The target is the catalytic domain protein of a D-isomer specific 2-hydroxyacid dehydrogenase from Rhabditida, possibly shown only in part: MMRIFATSSVHRLFTSSGNYDLTMKIGKVLIADDIEKECVDLLHSNGIEVTVKTRQSKDELKVSLADHDAVIVRSATKITSELIGAGAAGRLKLIGRAGTGVDNIDVEAATANRVLVMNTPR

The starting design is a 79-residue minibinder: QNEEIKKKLIEIAKRFASDPNGNIEDLAKEMSDVVSTVEDPDAKTFLLVVAILLLIEYNEMMRTGRPSPGKLLFAFFNQ

Structure prediction before any mutation:
Amino acid sequence: MMRIFATSSVHRLFTSSGNYDLTMKIGKVLIADDIEKECVDLLHSNGIEVTVKTRQSKDELKVSLADHDAVIVRSATKITSELIGAGAAGRLKLIGRAGTGVDNIDVEAATANRVLVMNTPR
Amino acid sequence: QNEEIKKKLIEIAKRFASDPNGNIEDLAKEMSDVVSTVEDPDAKTFLLVVAILLLIEYNEMMRTGRPSPGKLLFAFFNQ
């Protein structure tokens, strides 16, 4: 076990094929649209810092997206290329889309900015 | 169904944790496909949050370079 002395160097080898930034912990999540309390509770119980901030203007979203490692949205919040760029310039690494569809998220812009999108198509 | 889909998501994450060729994009896609099969919107939202938590755990494992993948990933979801 002590011969694993450089644990951090090992994780780099396992992640060499990915396009996403795995050097930072995902510990702070923005809930930008209303979701069920039990979902917020589940995040909390797993050690995630959660900010619930709905109905934000574009300028407010730029700030909050940059300040969180992940965001969860439904249909009401549009995640445009401009917003993704602002978020990725900060801490944003993951967008979760609760519910059906992904038409409110610029997935190509997310990919270009190394931001992972997780949705439930269909 | 909720519990069965949760177990399936955990099994997928365990497989990726043990796969030296695994990556976070493919894991996210596999879990998204599974959650997509859920018809109840409330259950679907809950299971998406489960999948996000598994993705976060997988990312942490890859970031820290643990030589025994899978065991730590599943501590949050084992019974």
């Amino acid at each position: 076990m002590m011969r694993i002395f450089a644990t951090s160097s090992v994780h780099r080898l396992f992640t060499s094929s990915g396009n996403y930034d795995l050097t930072m912990k995902i510990g702070k999540v923005l809930i930008a649209d209303d979701i069920e309390k039990e979902c917020v509770d589940l995040l909390h119980s797993n050690g995630i810092e959660v900010t619930v901030k709905t109905r934000q203007s574009k300028d407010e979203l730029k700030v909050s997206l940059a300040d969180h490692d992940a965001v969860i949205v439904r249909s009401a919040t549009k995640i445009t290329s401009e917003l993704i760029g602002a978020g990725a310039a900060g801490r944003l690494k993951l967008i979760g889309r609760a519910g059906t569809g992904v038409d409110n998220i610029d997935v190509e812009a997310a990919t270009a900015n190394r931001v992972l999108v997780m949705n439930t198509p269909r | 169904q909720n519990e069965e889909i949760k177990k399936k998501l955990i099994e997928i994450a365990k497989r990726f944790a043990s796969d030296p060729n695994g990556n976070i994009e493919d894991l996210a896609k596999e879990m998204s496909d599974v959650v997509s099969t859920v018809e109840d919107p409330d259950a679907k939202t809950f299971l998406l949050v489960v999948a996000i938590l598994l993705l976060i755990e997988y990312n942490e494992m890859m970031r820290t370079g643990r030589p025994s993948p899978g065991k730590l990933l599943f501590a949050f979801f084992n019974q």

The site is largely hydrophobic. The binder's second helix lies against target Tyr20, Leu116, Met118 and Thr120, while its third covers target Cys39, Leu42, Leu43 and Ile72. That third helix starts beside the target's charged Glu36 and Arg74 and ends at the target loop from Leu22 to Ile26.

All structures and outcomes here are computed, and no binding has been measured. Each variant is compared with the baseline, meaning the best design so far.

Could methionine in place of Phe46, together with serine in place of Ile52, weaken the interaction? Yes, it is predicted to weaken it greatly. In the baseline, Phe46 rests on target Leu42 and Ile52 on target Ile72, but the variant has no reliable placement. Lost hydrophobic packing is a plausible cause, though neither change is tested alone.

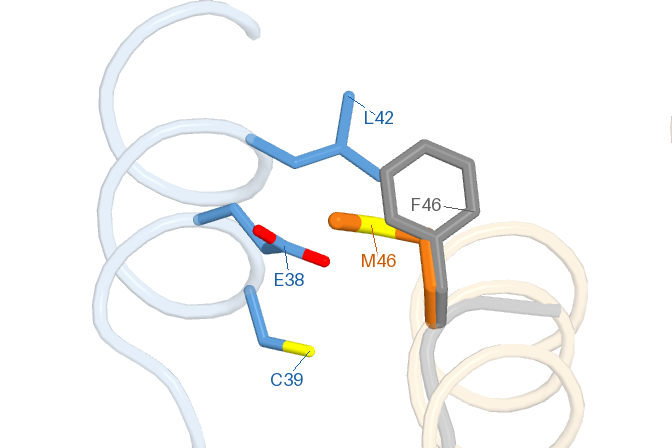
Methionine (orange) in place of binder Phe46 (gray), with target Glu38, Cys39 and Leu42 in blue. Only one of the repeated predictions is pictured each time, with dashes for its possible hydrogen bonds; a bond that most other predictions lack is treated as absent in the text.

Where does a variant with methionine in place of Arg63 and tyrosine in place of Phe77 stand? Far behind the baseline in predicted binding. Arg63 lies along target Leu22 through Lys25, whereas Phe77, in the fourth helix, has no lasting target contact. That makes losing arginine the likelier cause, but the variant's position is too uncertain to tell.

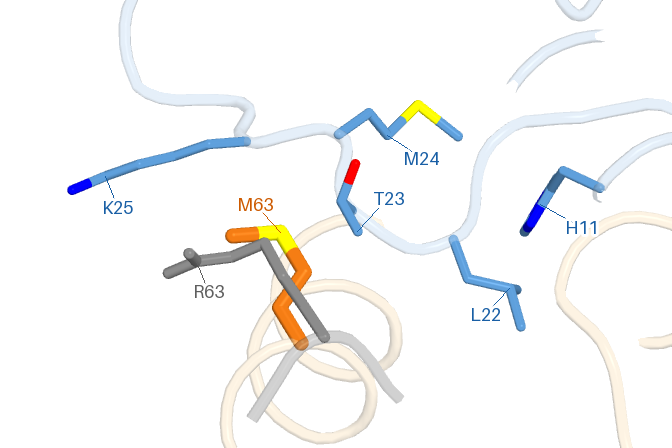
Methionine in place of binder Arg63, near target Leu22, Thr23, Met24 and Lys25.

Is the variant with tyrosine in place of Phe46 a poorer binder? No, it is predicted to be about equivalent, and the baseline stays. Tyrosine keeps the aromatic ring against target Leu42 and also reaches Glu38 and Cys39. However, the binder shifts and its Ile24 leaves target Leu116, so gains and losses may cancel.

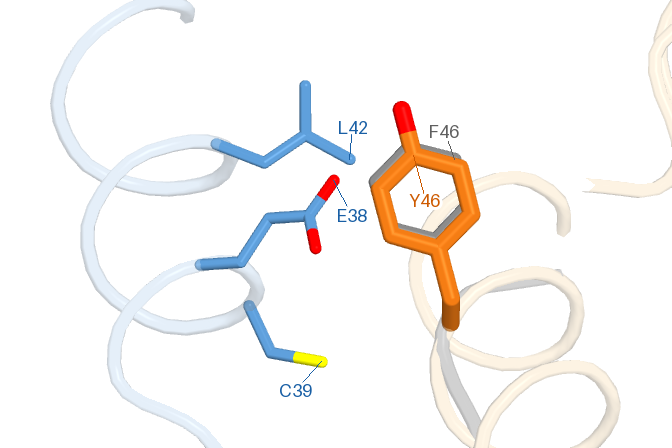
Tyrosine in place of binder Phe46, near target Glu38, Cys39 and Leu42.

How does tryptophan in place of Met62 affect affinity? Predicted affinity drops sharply. Met62, late in the third helix, touches target Phe14, and with tryptophan no convincing complex emerges. A bulky, rigid ring may not fit where a flexible chain does.

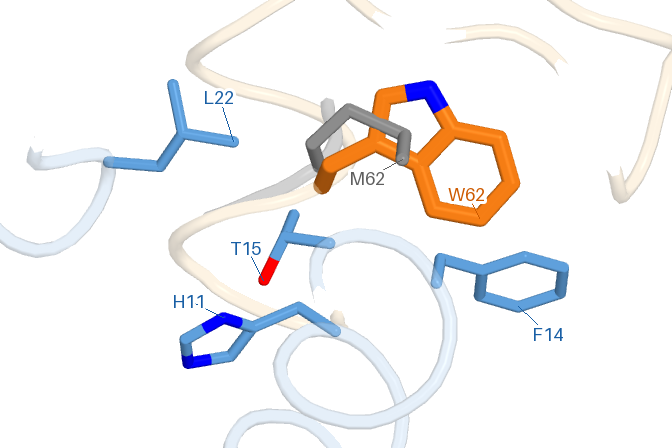
Tryptophan in place of binder Met62, near target His11, Phe14 and Leu22.

What is the net effect of arginine in place of Thr64? A large loss in modelled binding. Thr64 ends the third helix without a persistent target contact, so its contacts do not explain why the variant cannot be placed reliably.

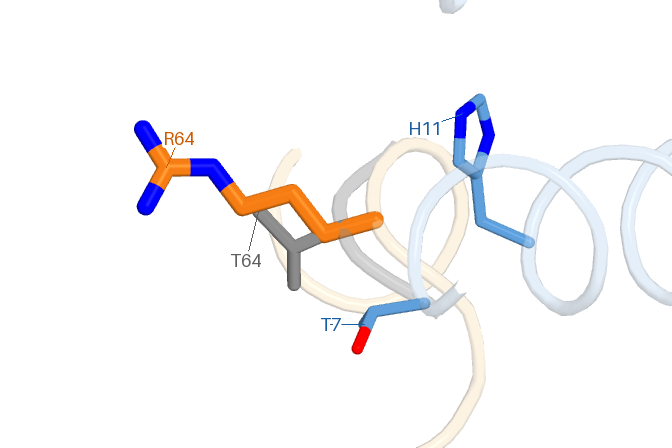
Arginine in place of binder Thr64, near target Thr7 and His11.

Could valine in place of Gly65 weaken the interaction? Yes, the prediction is far weaker binding, with no clear bound arrangement. Gly65 sits in the loop after the third helix and does not consistently touch the target. Glycine allows backbone angles that valine resists, so the change may strain the turn.

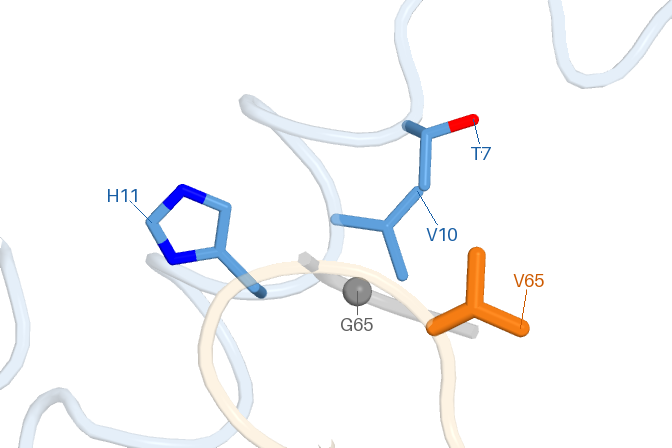
Valine in place of binder Gly65, near target Thr7, Val10 and His11.

Where does asparagine in place of Met62 leave the design? Far behind the baseline in computed binding, with its position on the target unresolved. Since both a small polar residue and a large aromatic one fare badly, the contact with target Phe14 may depend on methionine's mix of flexibility and hydrophobicity.

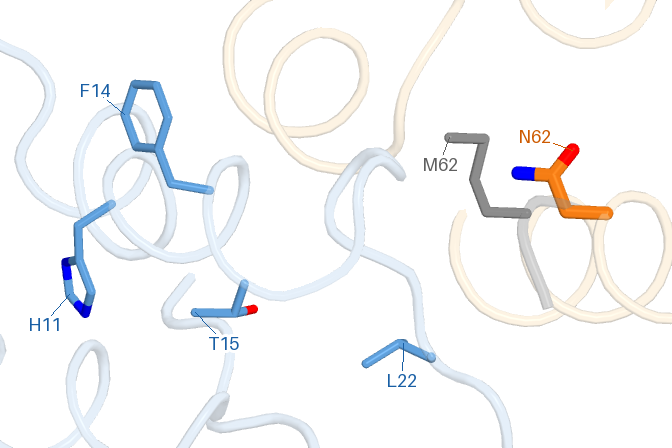
Asparagine in place of binder Met62, near target His11, Phe14 and Leu22.

Is a variant with tyrosines in place of both Glu25 and Ile56 a poorer binder? Yes, it is predicted to be much poorer. Glu25, in the second helix, leans on target Tyr20 and Leu116, and Ile56, in the third, meets target Ile26. Either new ring could crowd its neighbors, but there is no trustworthy complex to inspect.

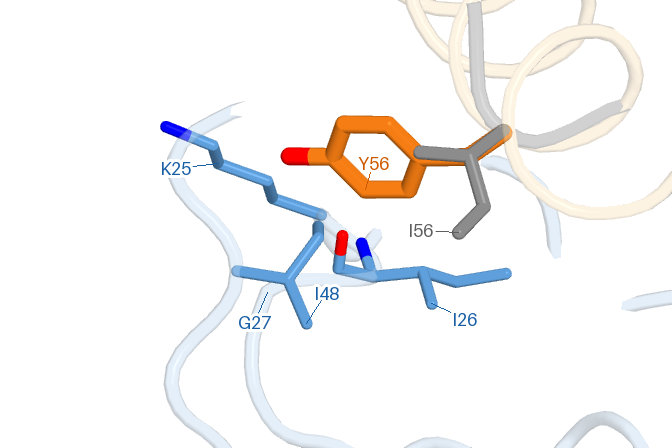
Tyrosine in place of binder Ile56, near target Lys25, Ile26 and Ile48.

What do valine in place of Ile24 and alanine in place of Thr45 do to affinity? Predicted affinity rises greatly, and this variant becomes the baseline. Ile24 touches target Tyr20, Leu22 and Leu116, while the shorter valine keeps only Tyr20. Early in the third helix, Thr45's hydrogen bond to target Arg74 gives way to alanine packing against target Ile35.

The binder also shifts. Its Pro41 backbone now hydrogen bonds to target Arg74, its Ala28 reaches target Met118, and its Asp42 meets target Glu36. It gives up Ser32's hydrogen bond to the target Asn119 backbone, along with the packing of Ser36 on target Pro121 and Leu48 on target Thr120. Smaller side chains may let the helices seat better, though neither change can claim the credit alone.

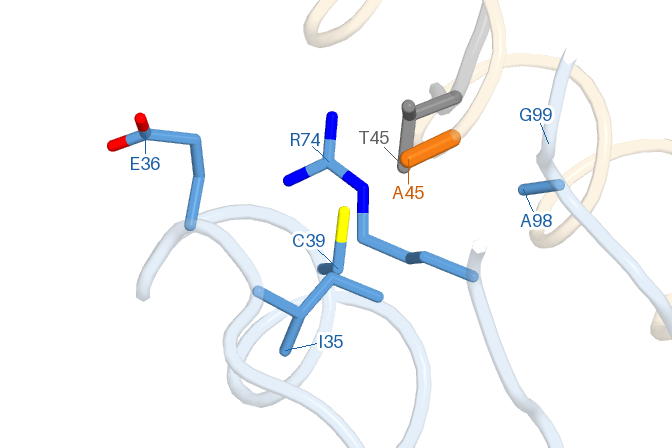
Alanine in place of binder Thr45, near target Ile35, Glu36 and Arg74.

What is the net effect of lysine in place of Met31? A large predicted loss against the new baseline. Met31, in the second helix, rests on target Met118, whereas lysine finds no stable partner. As the binder shifts, Ala28 loses target Leu116 and Met118, and Val35 loses target Thr120. A charge probably suits this hydrophobic patch poorly.

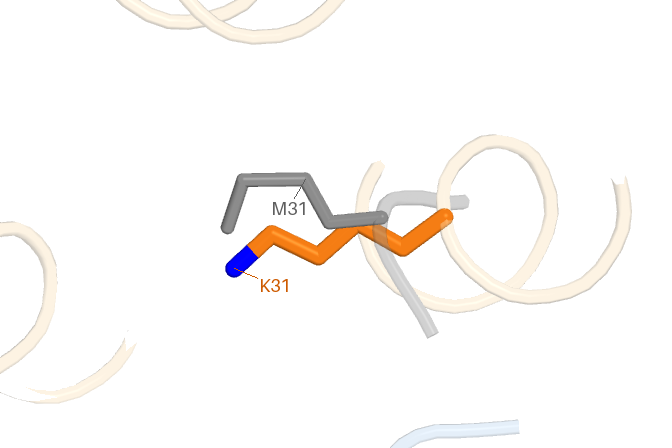
Lysine in place of binder Met31, with no target residue near enough to be drawn.

Could arginine in place of Ala28, with phenylalanine in place of Leu53, weaken the interaction? Yes, it is expected to weaken it severely. Ala28 normally faces target Leu116 and Met118, and Leu53 faces target Leu42, Leu43 and Asn46. The variant docks differently, with its arginine against target Glu38, Asp41 and Leu42, and its phenylalanine against target Gly96 to Ala98 and Met118 to Thr120. The original arrangement may lack room for one or both.

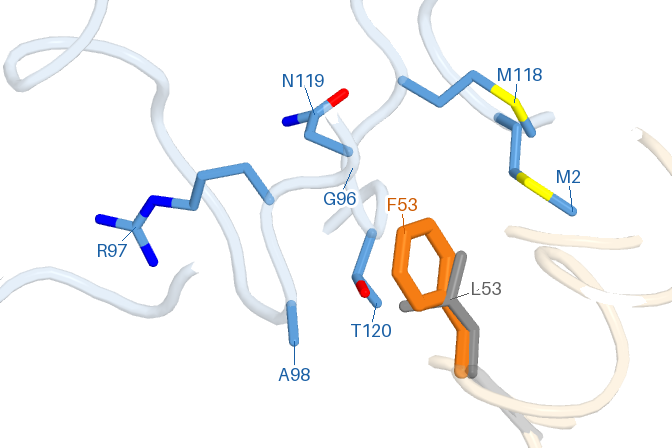
Phenylalanine in place of binder Leu53, near target Gly96, Arg97, Ala98 and Met118.

Where does the variant with glutamate in place of Leu73 stand? Far behind the baseline in predicted binding, and without a dependable placement. Leu73, in the fourth helix, has no regular target contact to lose. A charge there might disturb the binder's own fold.

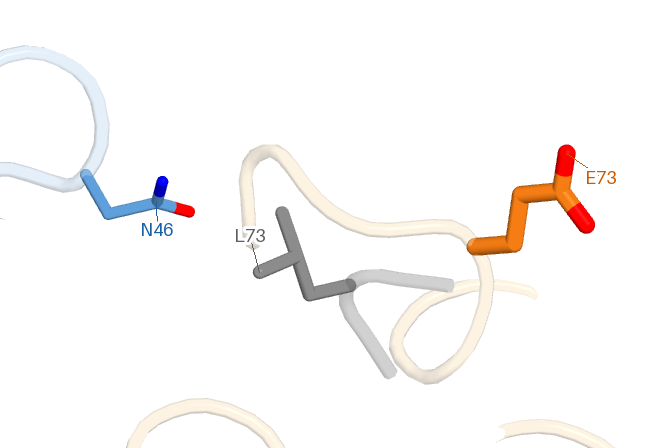
Glutamate in place of binder Leu73, near target Asn46.

Is the variant with lysine in place of Asp42 a poorer binder? No, it is predicted to be a better one, and it becomes the baseline. Asp42, near the start of the third helix, forms a salt bridge with target Arg74 but also presses against the negatively charged target Glu36. Lysine loses the bridge and keeps the packing against Glu36. Relief of like-charge repulsion plausibly outweighs the loss, although no new salt bridge appears.

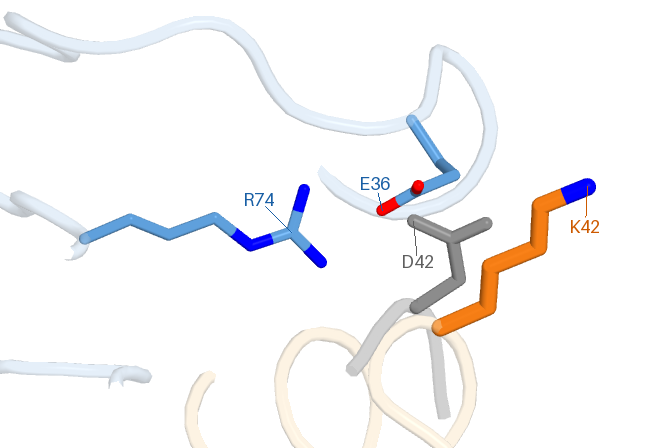
Lysine in place of binder Asp42, near target Glu36 and Arg74.

How does affinity respond to lysine in place of Ala28 and glutamine in place of Lys42? Computed affinity falls steeply, and the bound position becomes uncertain. The variant puts a long, charged chain where alanine meets target Leu116 and Met118, and removes the positive charge beside target Glu36. Both variants that enlarge Ala28 fare badly, which suggests limited room, but each carries a second change.

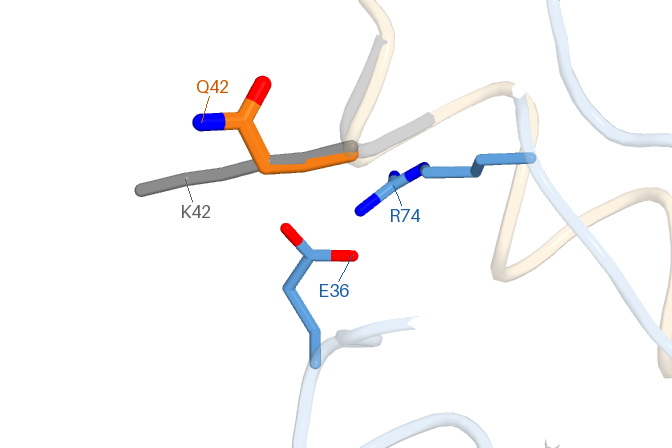
Glutamine in place of binder Lys42, near target Glu36 and Arg74.

What is the net effect of lysine in place of Asn21? Essentially none on predicted binding, so the baseline holds. The binder moves somewhat, but neither residue at this loop position keeps hold of the target.

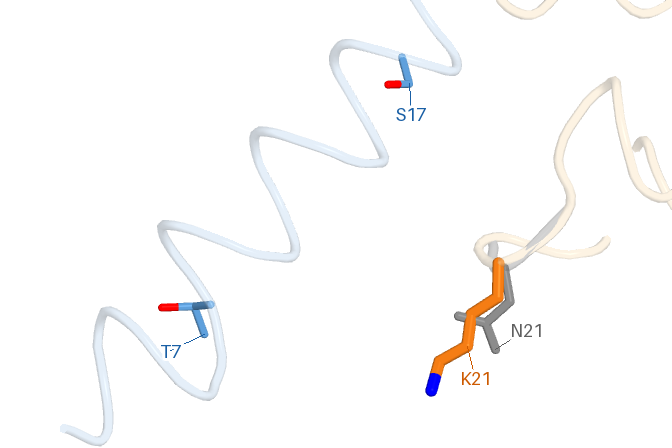
Lysine in place of binder Asn21, near target Thr7 and Ser17.

Could threonine in place of Asn23 weaken the interaction? Unlikely; modelled binding stays similar, and the change is not kept. Asn23, in the same loop, only grazes target Ser16, and threonine makes no lasting contact, so little seems to be at stake.

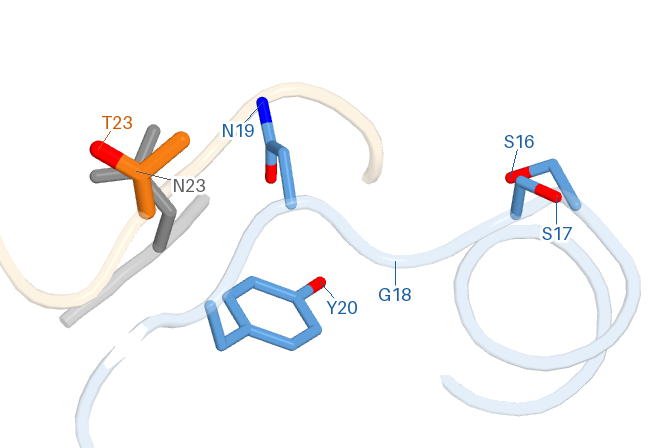
Threonine in place of binder Asn23, near target Ser16, Ser17 and Tyr20.

Where do serine in place of Gly22 and aspartate in place of Arg66 leave the design? About level with the baseline in predicted binding, and neither is carried forward. Both positions lie in loops and lack sustained target contacts before and after.

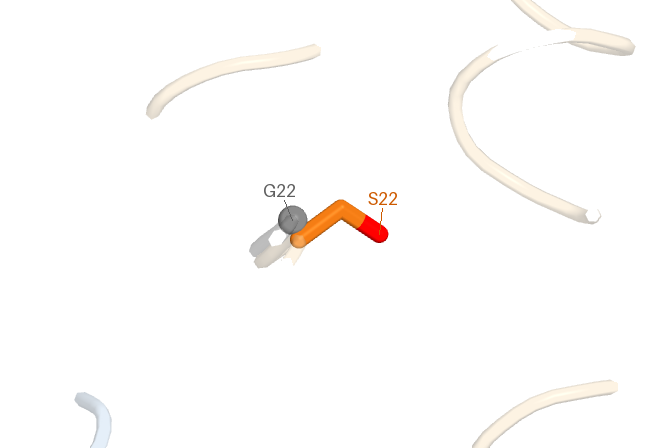
Serine in place of binder Gly22, with no target residue near enough to be drawn.

The best design overall has valine in place of Ile24, lysine in place of Asp42 and alanine in place of Thr45. Its interface is modelled with confidence, and it is predicted to bind far better than the start.

Its sequence is: QNEEIKKKLIEIAKRFASDPNGNVEDLAKEMSDVVSTVEDPKAKAFLLVVAILLLIEYNEMMRTGRPSPGKLLFAFFNQ

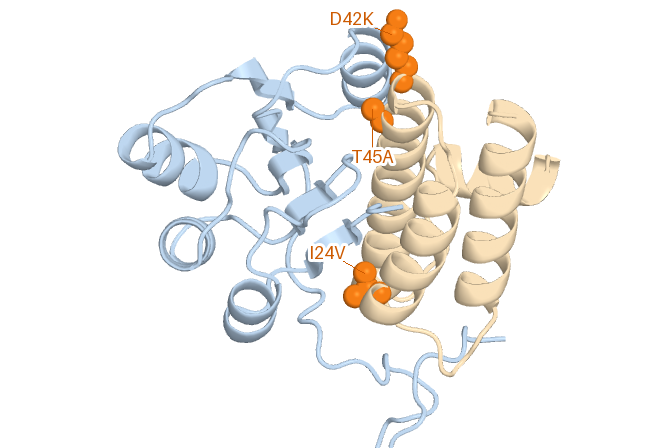
The final complex, with the target pale blue, the binder pale orange and the changed side chains as orange spheres.

What, then, does this target want from a binder? The predictions favor two helices with a mostly hydrophobic face. On the second helix, Ala28, Met31 and Val35 cover target Leu116, Met118 and Thr120. On the third, Phe46, Val49 and Leu53 gather around target Leu42, Leu48 and Ile52 meet the target's strands, and Ile56 meets target Ile26. Tyrosine serves about as well as phenylalanine at binder position 46. Farther along, Asn59 hydrogen bonds to the target Met24 backbone, while the long, flexible Met62 and Arg63 lie against target Leu22.

The predictions also favor the smaller pair of valine and alanine at binder positions 24 and 45, with the Pro41 backbone bonding to target Arg74, and lysine over aspartate at position 42, beside target Glu36.

They argue against lysine at binder position 31, a bulky ring or short polar chain at 62 and, less certainly, long charged chains at 28. Positions away from the interface call for care too: the loop at 21 to 23 tolerates the changes tried, but arginine at 64, valine at 65 and glutamate at 73 each bring a large predicted loss.